# Mutating an antibody Fv against a stress-response A/B barrel protein

The target is a stress-response A/B barrel domain-containing protein from Pseudohaliea rubra.

Target sequence, possibly a single domain (residues unprefixed): MALLLARVRALADEVPGVVSIKAGDNITDRAQGYSHGIIVTLADREALRTYLEHPEHVALGSLLRVHCDVLALDFVDAGS

Starting Fv (heavy chain H:, light chain L:, each numbered sequentially): VH: EVQLVESGGGLVQPKGSLKLSCAASGFTFSDHSMNWVRQAPGKGLEWVARIYIKLLNYATYYADSVKDRFTISRDDSQSMLYLQMNNLKTEDTAMYYCVRNVSKKEIPSPGNFFLYWGQGTLVTVSA VL: DIQMTQSTSSLSASLGDRVTISCRASQDISNYLNWYQQKPDGTVKVLIYYTSHLQSGVPSRFSGSGSGTDYSLTISNLEQEDIATYFCQQVKSFPPTFGGGTKLEIK

Modelled complex:
Amino acid sequence: MALLLARVRALADEVPGVVSIKAGDNITDRAQGYSHGIIVTLADREALRTYLEHPEHVALGSLLRVHCDVLALDFVDAGS
Amino acid sequence: EVQLVESGGGLVQPKGSLKLSCAASGFTFSDHSMNWVRQAPGKGLEWVARIYIKLLNYATYYADSVKDRFTISRDDSQSMLYLQMNNLKTEDTAMYYCVRNVSKKEIPSPGNFFLYWGQGTLVTVSA
Amino acid sequence: DIQMTQSTSSLSASLGDRVTISCRASQDISNYLNWYQQKPDGTVKVLIYYTSHLQSGVPSRFSGSGSGTDYSLTISNLEQEDIATYFCQQVKSFPPTFGGGTKLEIK
């Protein structure tokens, strides 16, 4: 799992429009059994599409789904 | 202090071969994608090739003008970047720069750019 | 590939002038635009990234602006050390491509 998260963090440097990627272990019991978190900050909606469709992301996503239950949420920051 | 030092340039005949080296220091080389950028005499800058880190399977990318003739590679244990240039043409005459991308850990930004540049090594392809 | 055009290849100006260097992309690059300075000795450094962000250590007299396909670099209060060639670069889509450069000289 640590290797998969490191690979996800490495995408930040190669995908246009990614501002940052943070990933790590869940540190509390409030996540309904989910063990890890990933936060991707993107410049805009086009950057989201580019990120999701990037070949390396597609490959990593497929690998994650073999080993994990994945919950994804995509949103725009309402406070700006 | 980050340093990138290119070597291996020189005079070579058309259809010949040359291997460029870049010695990197002052940063964790294995954490960063690396590039070659060239500049023909009196001309502008042209990106030539990029190689990703081990976590991304050392994936490589090339400009169309050099594809199938040039091979970018790296040795992370020695902090070295290489460019093997085969079937050289007079159009390949240029100053070749070793270049490192910025990382999002250094500067969180949606854009990318070439943060560190070497001094260059001159390749002259002449009959 | 996205073509980057700097229509002015050479520009002369006096010390203290305000200079604007233009760069046009063949298609929208969504502010993924950088500016590099190449000194006469061949050394290259980034000045501005993501259209308008000033790199650490670059004097505040440098600024960048633009959107879509049209971008510019402005140097206010021109100094002798600003003698250089300036290149724009898009990083919206692979491969990254540069403009042809604008050589700045002091009258």

Every structure and binding outcome here comes from computation, with nothing measured experimentally.

1. With H:S103P, H:P110Y and L:S30G, computed binding goes down sharply. H:P110, in CDR-H3, had lain against G17, V19 and A43 and made a backbone hydrogen bond to G17, while the two serines only grazed D13 and E46. The variant cannot be placed reliably on the target, so its contacts cannot identify the cause. The starting design stays.

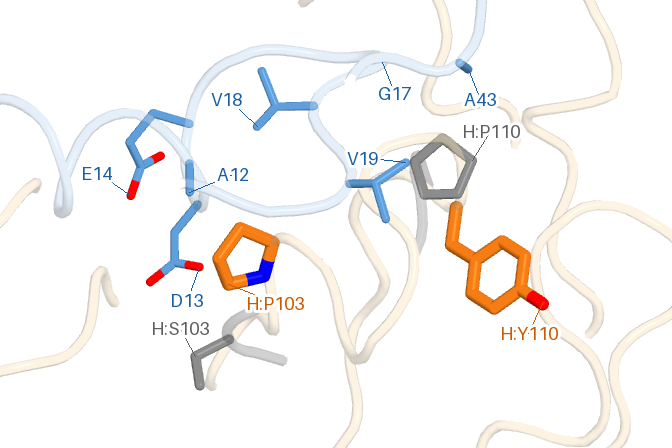
H:P110Y and H:S103P overlaid on the earlier pose near D13, G17 and V19, with old side chains gray, new ones orange and target residues blue. In every panel, a dashed line is a polar contact in that particular model; the text follows the consensus of the predictions, so the two can differ.

2. Pairing H:Y52L with H:P110Y gives a large predicted gain. In CDR-H2, the leucine keeps the tyrosine's contact with E14 and adds E56, while framework residue H:Y61 now hydrogen-bonds to E56. H:Y110 rests on V19, giving up the proline's other contacts. The smaller residue at H:52 may let this side settle closer, though the two mutations are not separated. Both carry forward, and the tyrosine alone evidently does not explain the previous loss.

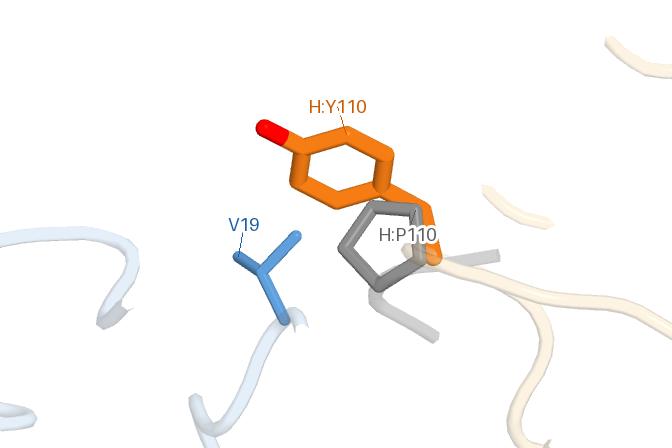
H:P110Y beside V19, with the old binder overlaid on the new pose.

3. The variant carrying H:L55E and H:S109A is predicted to bind much more weakly than the best design so far. H:L55 had packed against helical residues A6 and R7, with a backbone hydrogen bond to R7; glutamate hardly reaches them. H:109 is marginal either way. Despite the arginine's charge, this patch seems to favor a hydrophobic partner.

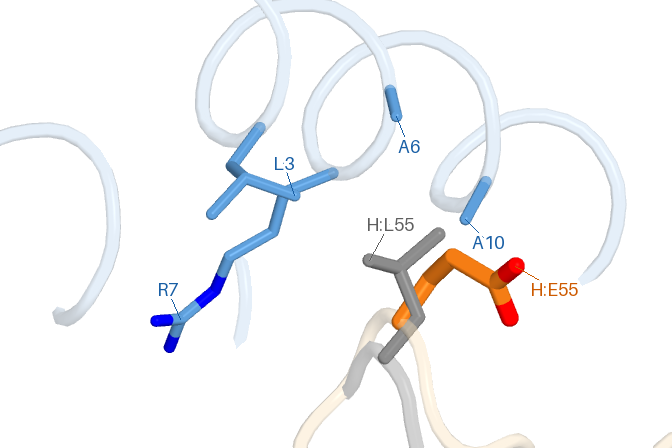
H:L55E next to L3, A6, R7 and A10.

4. H:S103K with H:K104V brings a large predicted loss. H:K104 had packed on A12 and D13 and hydrogen-bonded to D13 and the V18 backbone; valine makes no lasting contact. The new H:K103 reaches the A12 and V18 backbone, but moving the lysine one place along the loop apparently does not substitute for the original arrangement.

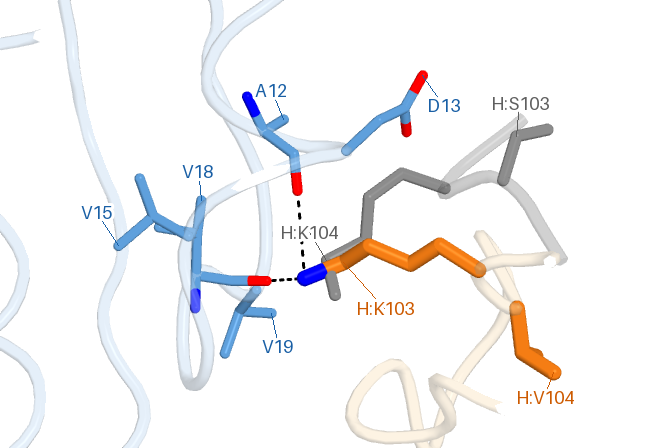
H:K104V and H:S103K near A12, D13 and V18, with the old binder overlaid on the new pose.

5. Computed binding goes down with H:S33L, H:Y110F and L:Y32F. Both phenylalanines keep their packing and add a little. Leucine in CDR-H1, however, replaces a hydrogen bond to E14 with packing on D13 and E14, and H:Y61 loses its bond to E56. Crowding carboxylates with a nonpolar group is a plausible cost.

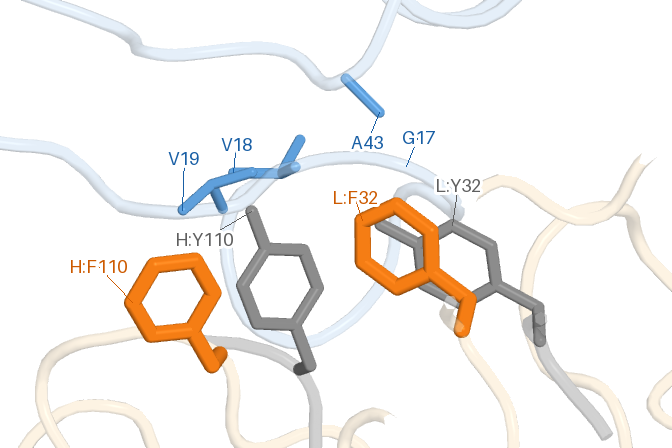
L:Y32F and H:Y110F around G17, V19 and A43.

6. H:S103R, L:N31F and L:Y32P together are expected to make a stronger binder. Arginine turns a glancing contact with D13 into a salt bridge. In CDR-L1, phenylalanine lies against D44 and E46, where asparagine had no steady partner, and proline packs on P16 in place of the tyrosine's A43. Charge pairing and added surface may both help. All three join the best design so far.

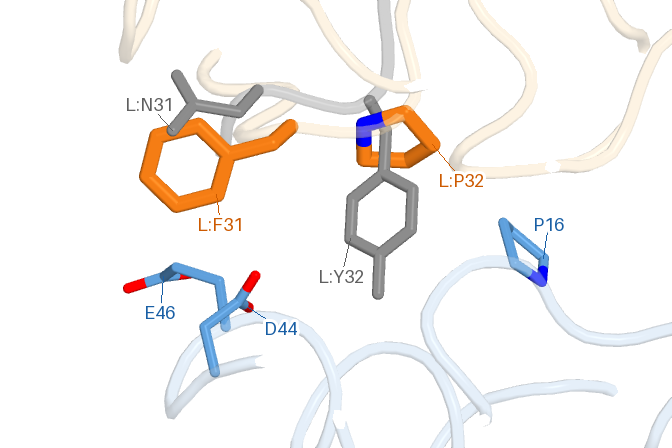
L:Y32P and L:N31F near P16, D44 and E46, with the old binder overlaid on the new pose.

7. A large predicted loss follows H:L56G and L:P32N, and the variant has no dependable pose. H:L56 had covered R7 and A10, and L:P32 had met P16. Both mutations remove nonpolar surface and free the backbone, which could loosen the loops, but that remains conjecture.

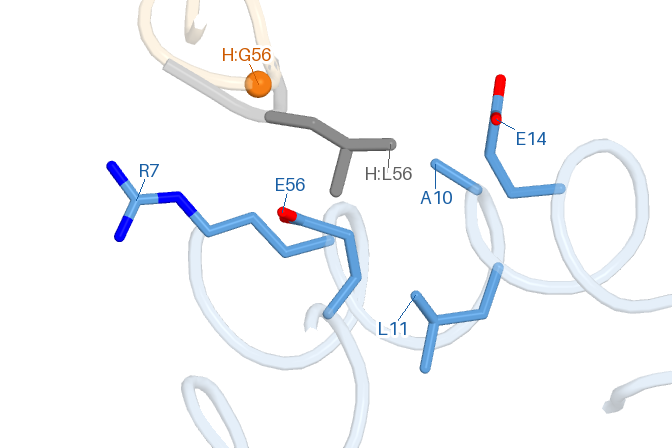
H:L56G overlaid on the earlier pose near R7 and A10.

8. Combining H:R103S, H:K104R and L:P32F sends computed binding far down. Serine forfeits the D13 salt bridge, and phenylalanine leaves P16 for G17 and A43, while H:Y110 loses its hold on G17. H:R104 hydrogen-bonds to the backbone of A12, V18 and V19, yet this apparently cannot compensate.

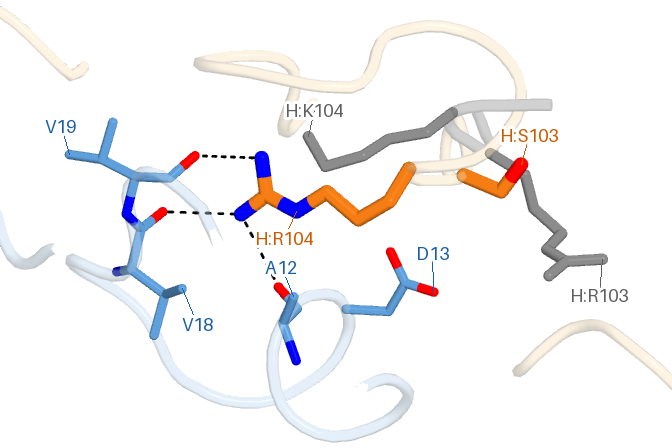
H:K104R and H:R103S near A12, D13, V18 and V19, with the old binder overlaid on the new pose.

9. With H:S33H, H:N112K and L:F94P, the Fv is predicted to bind more weakly. Locally, each looks reasonable: histidine keeps the hydrogen bond to E14, lysine adds a salt bridge to it, and proline packs on H54 and P55, which phenylalanine only brushed. But H:L52 loses E14 and E56, and H:L55 its bond to R7. Larger residues around E14 may displace CDR-H2.

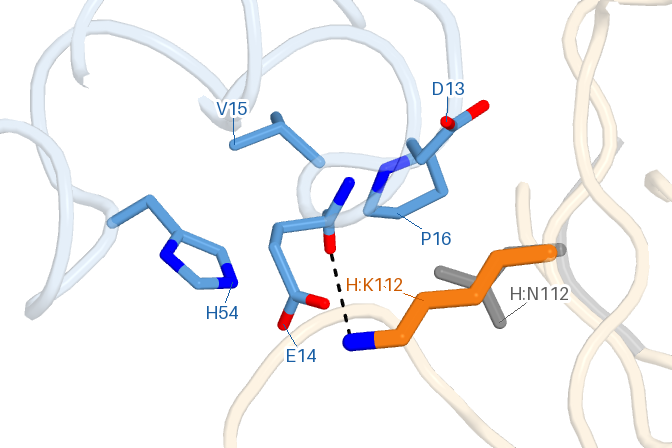
H:N112K beside E14 and P16.

10. H:P108R plus L:K92R yields a predicted gain. In CDR-L3, arginine keeps the lysine's hydrogen bond to T50, packs against it and adds a salt bridge to E53, a good use of its long, broad side chain. H:108 has no steady contact before or after, so L:R92 is the likelier contributor, though an indirect effect is possible. Both enter the best design so far.

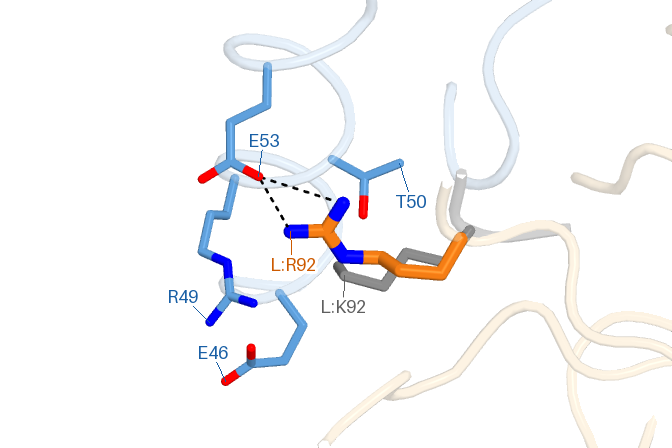
L:K92R near T50 and E53.

11. The variant with H:L55A, H:Y110L and L:D28E is expected to be a weaker binder. Alanine is too short to maintain the packing on A6 and R7, and H:N57 also loses its hydrogen bond to R7. H:L110 keeps G17 and A43 but misses V19, while L:E28 leaves a negative charge near E46, as before. Reduced hydrophobic coverage probably accounts for the loss.

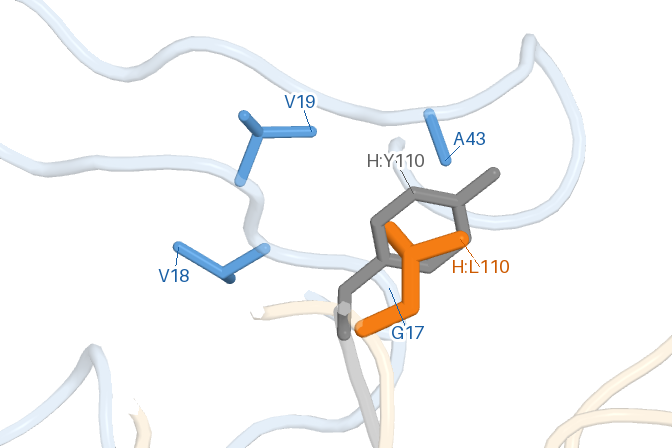
H:Y110L against G17, V19 and A43.

12. Computed binding drops steeply with H:Y110F, L:Y50L and L:R92F. H:F110 preserves the tyrosine's packing, so suspicion falls on the light chain. L:Y50, in CDR-L2, had covered P16, G17 and A43 and hydrogen-bonded to D44; leucine holds none of these. L:F92 finds E46 but cannot pair with E53, and the salt bridge from H:R50 to E14 also disappears.

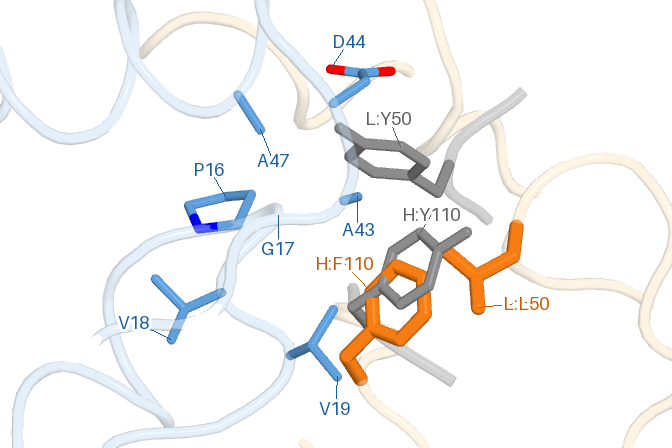
H:Y110F and L:Y50L around P16, G17, V19, A43 and D44.

13. H:L55Q, H:R103Y and L:P32F produce a large predicted loss. Glutamine, like glutamate and alanine, only skims A6 and R7. Tyrosine still touches D13 but cannot form the salt bridge. L:F32 spreads over P16, G17, A47 and T50, yet the wider footprint does not appear to offset what the heavy chain gives up.

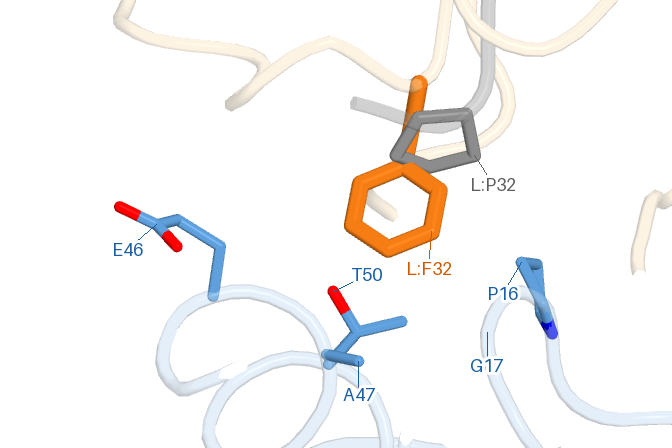
L:P32F near P16, G17, A47 and T50.

14. The Fv bearing H:S33D, H:L56I and H:Y110K is predicted to bind far more weakly. No trustworthy pose emerges, so only the old contacts offer clues. Aspartate puts a negative charge where serine bonded to E14, lysine replaces a ring lying on nonpolar G17, V19 and A43, and isoleucine reshapes the contact with R7 and A10.

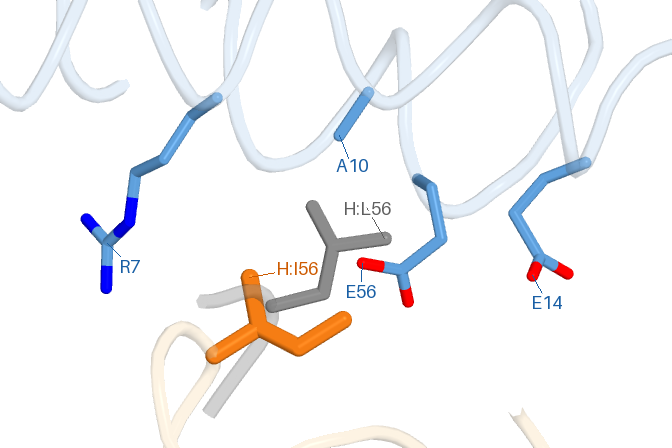
H:L56I overlaid on the earlier pose near R7 and A10.

15. With H:V102I, L:F31P and L:P32L, computed binding goes down substantially. H:102 was already peripheral, and L:L32 still meets P16. L:P31, though, loses the phenylalanine's packing on D44 and E46, and H:N112 no longer bonds to the D13 and E14 backbone. Losing the ring may unsettle the neighboring CDR-H3 contacts too.

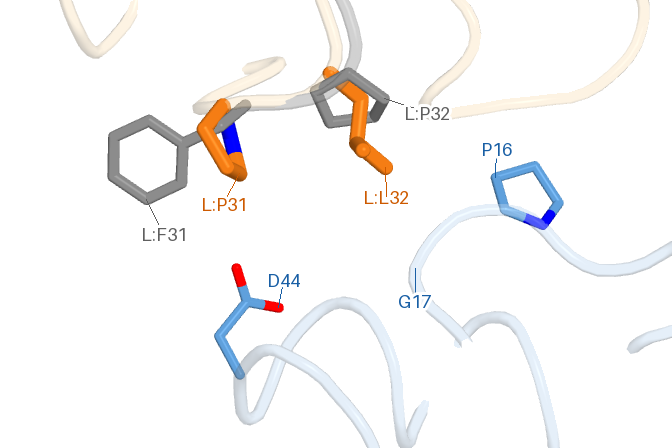
L:F31P and L:P32L near P16, G17 and D44, with the old binder overlaid on the new pose.

The best design overall is variant 10, which carries H:Y52L, H:S103R, H:P108R, H:P110Y, L:N31F, L:Y32P and L:K92R. Its modelled interface is confident, and it is predicted to bind much more tightly than the starting Fv.

Final sequence: VH: EVQLVESGGGLVQPKGSLKLSCAASGFTFSDHSMNWVRQAPGKGLEWVARILIKLLNYATYYADSVKDRFTISRDDSQSMLYLQMNNLKTEDTAMYYCVRNVRKKEIRSYGNFFLYWGQGTLVTVSA VL: DIQMTQSTSSLSASLGDRVTISCRASQDISFPLNWYQQKPDGTVKVLIYYTSHLQSGVPSRFSGSGSGTDYSLTISNLEQEDIATYFCQQVRSFPPTFGGGTKLEIK

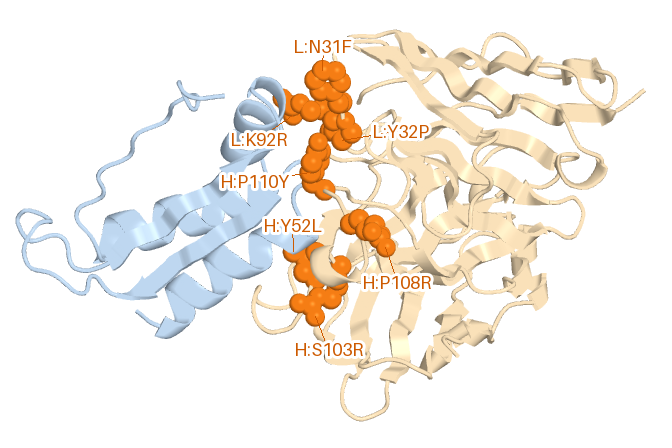
The final complex, with the target pale blue, the binder pale orange and side chains that differ from the start as orange spheres.

Since mutations always came in groups, preferences at single positions are inferences. The predictions favor a binder that meets the target's acidic residues with positive or hydrogen-bonding partners: H:R103 for D13, H:R50 and a small H:S33 for E14, L:R92 for T50 and E53, and H:Y61 for E56. H:K104 and H:N112 suit the exposed backbone between D13 and V19.

Packing favors leucines at H:52, H:55 and H:56, the latter pair on the A6 to A10 helix. Around P16, G17, V19 and A43, it favors tyrosines at H:110 and L:50 and a compact proline at L:32, with L:F31 covering D44 and E46.

The predictions argue against shortening H:L55 or making it polar, putting bulk or negative charge at H:33, and giving up the salt bridges to D13 and E53. Extra contacts at one position are not expected to help when established ones are lost elsewhere.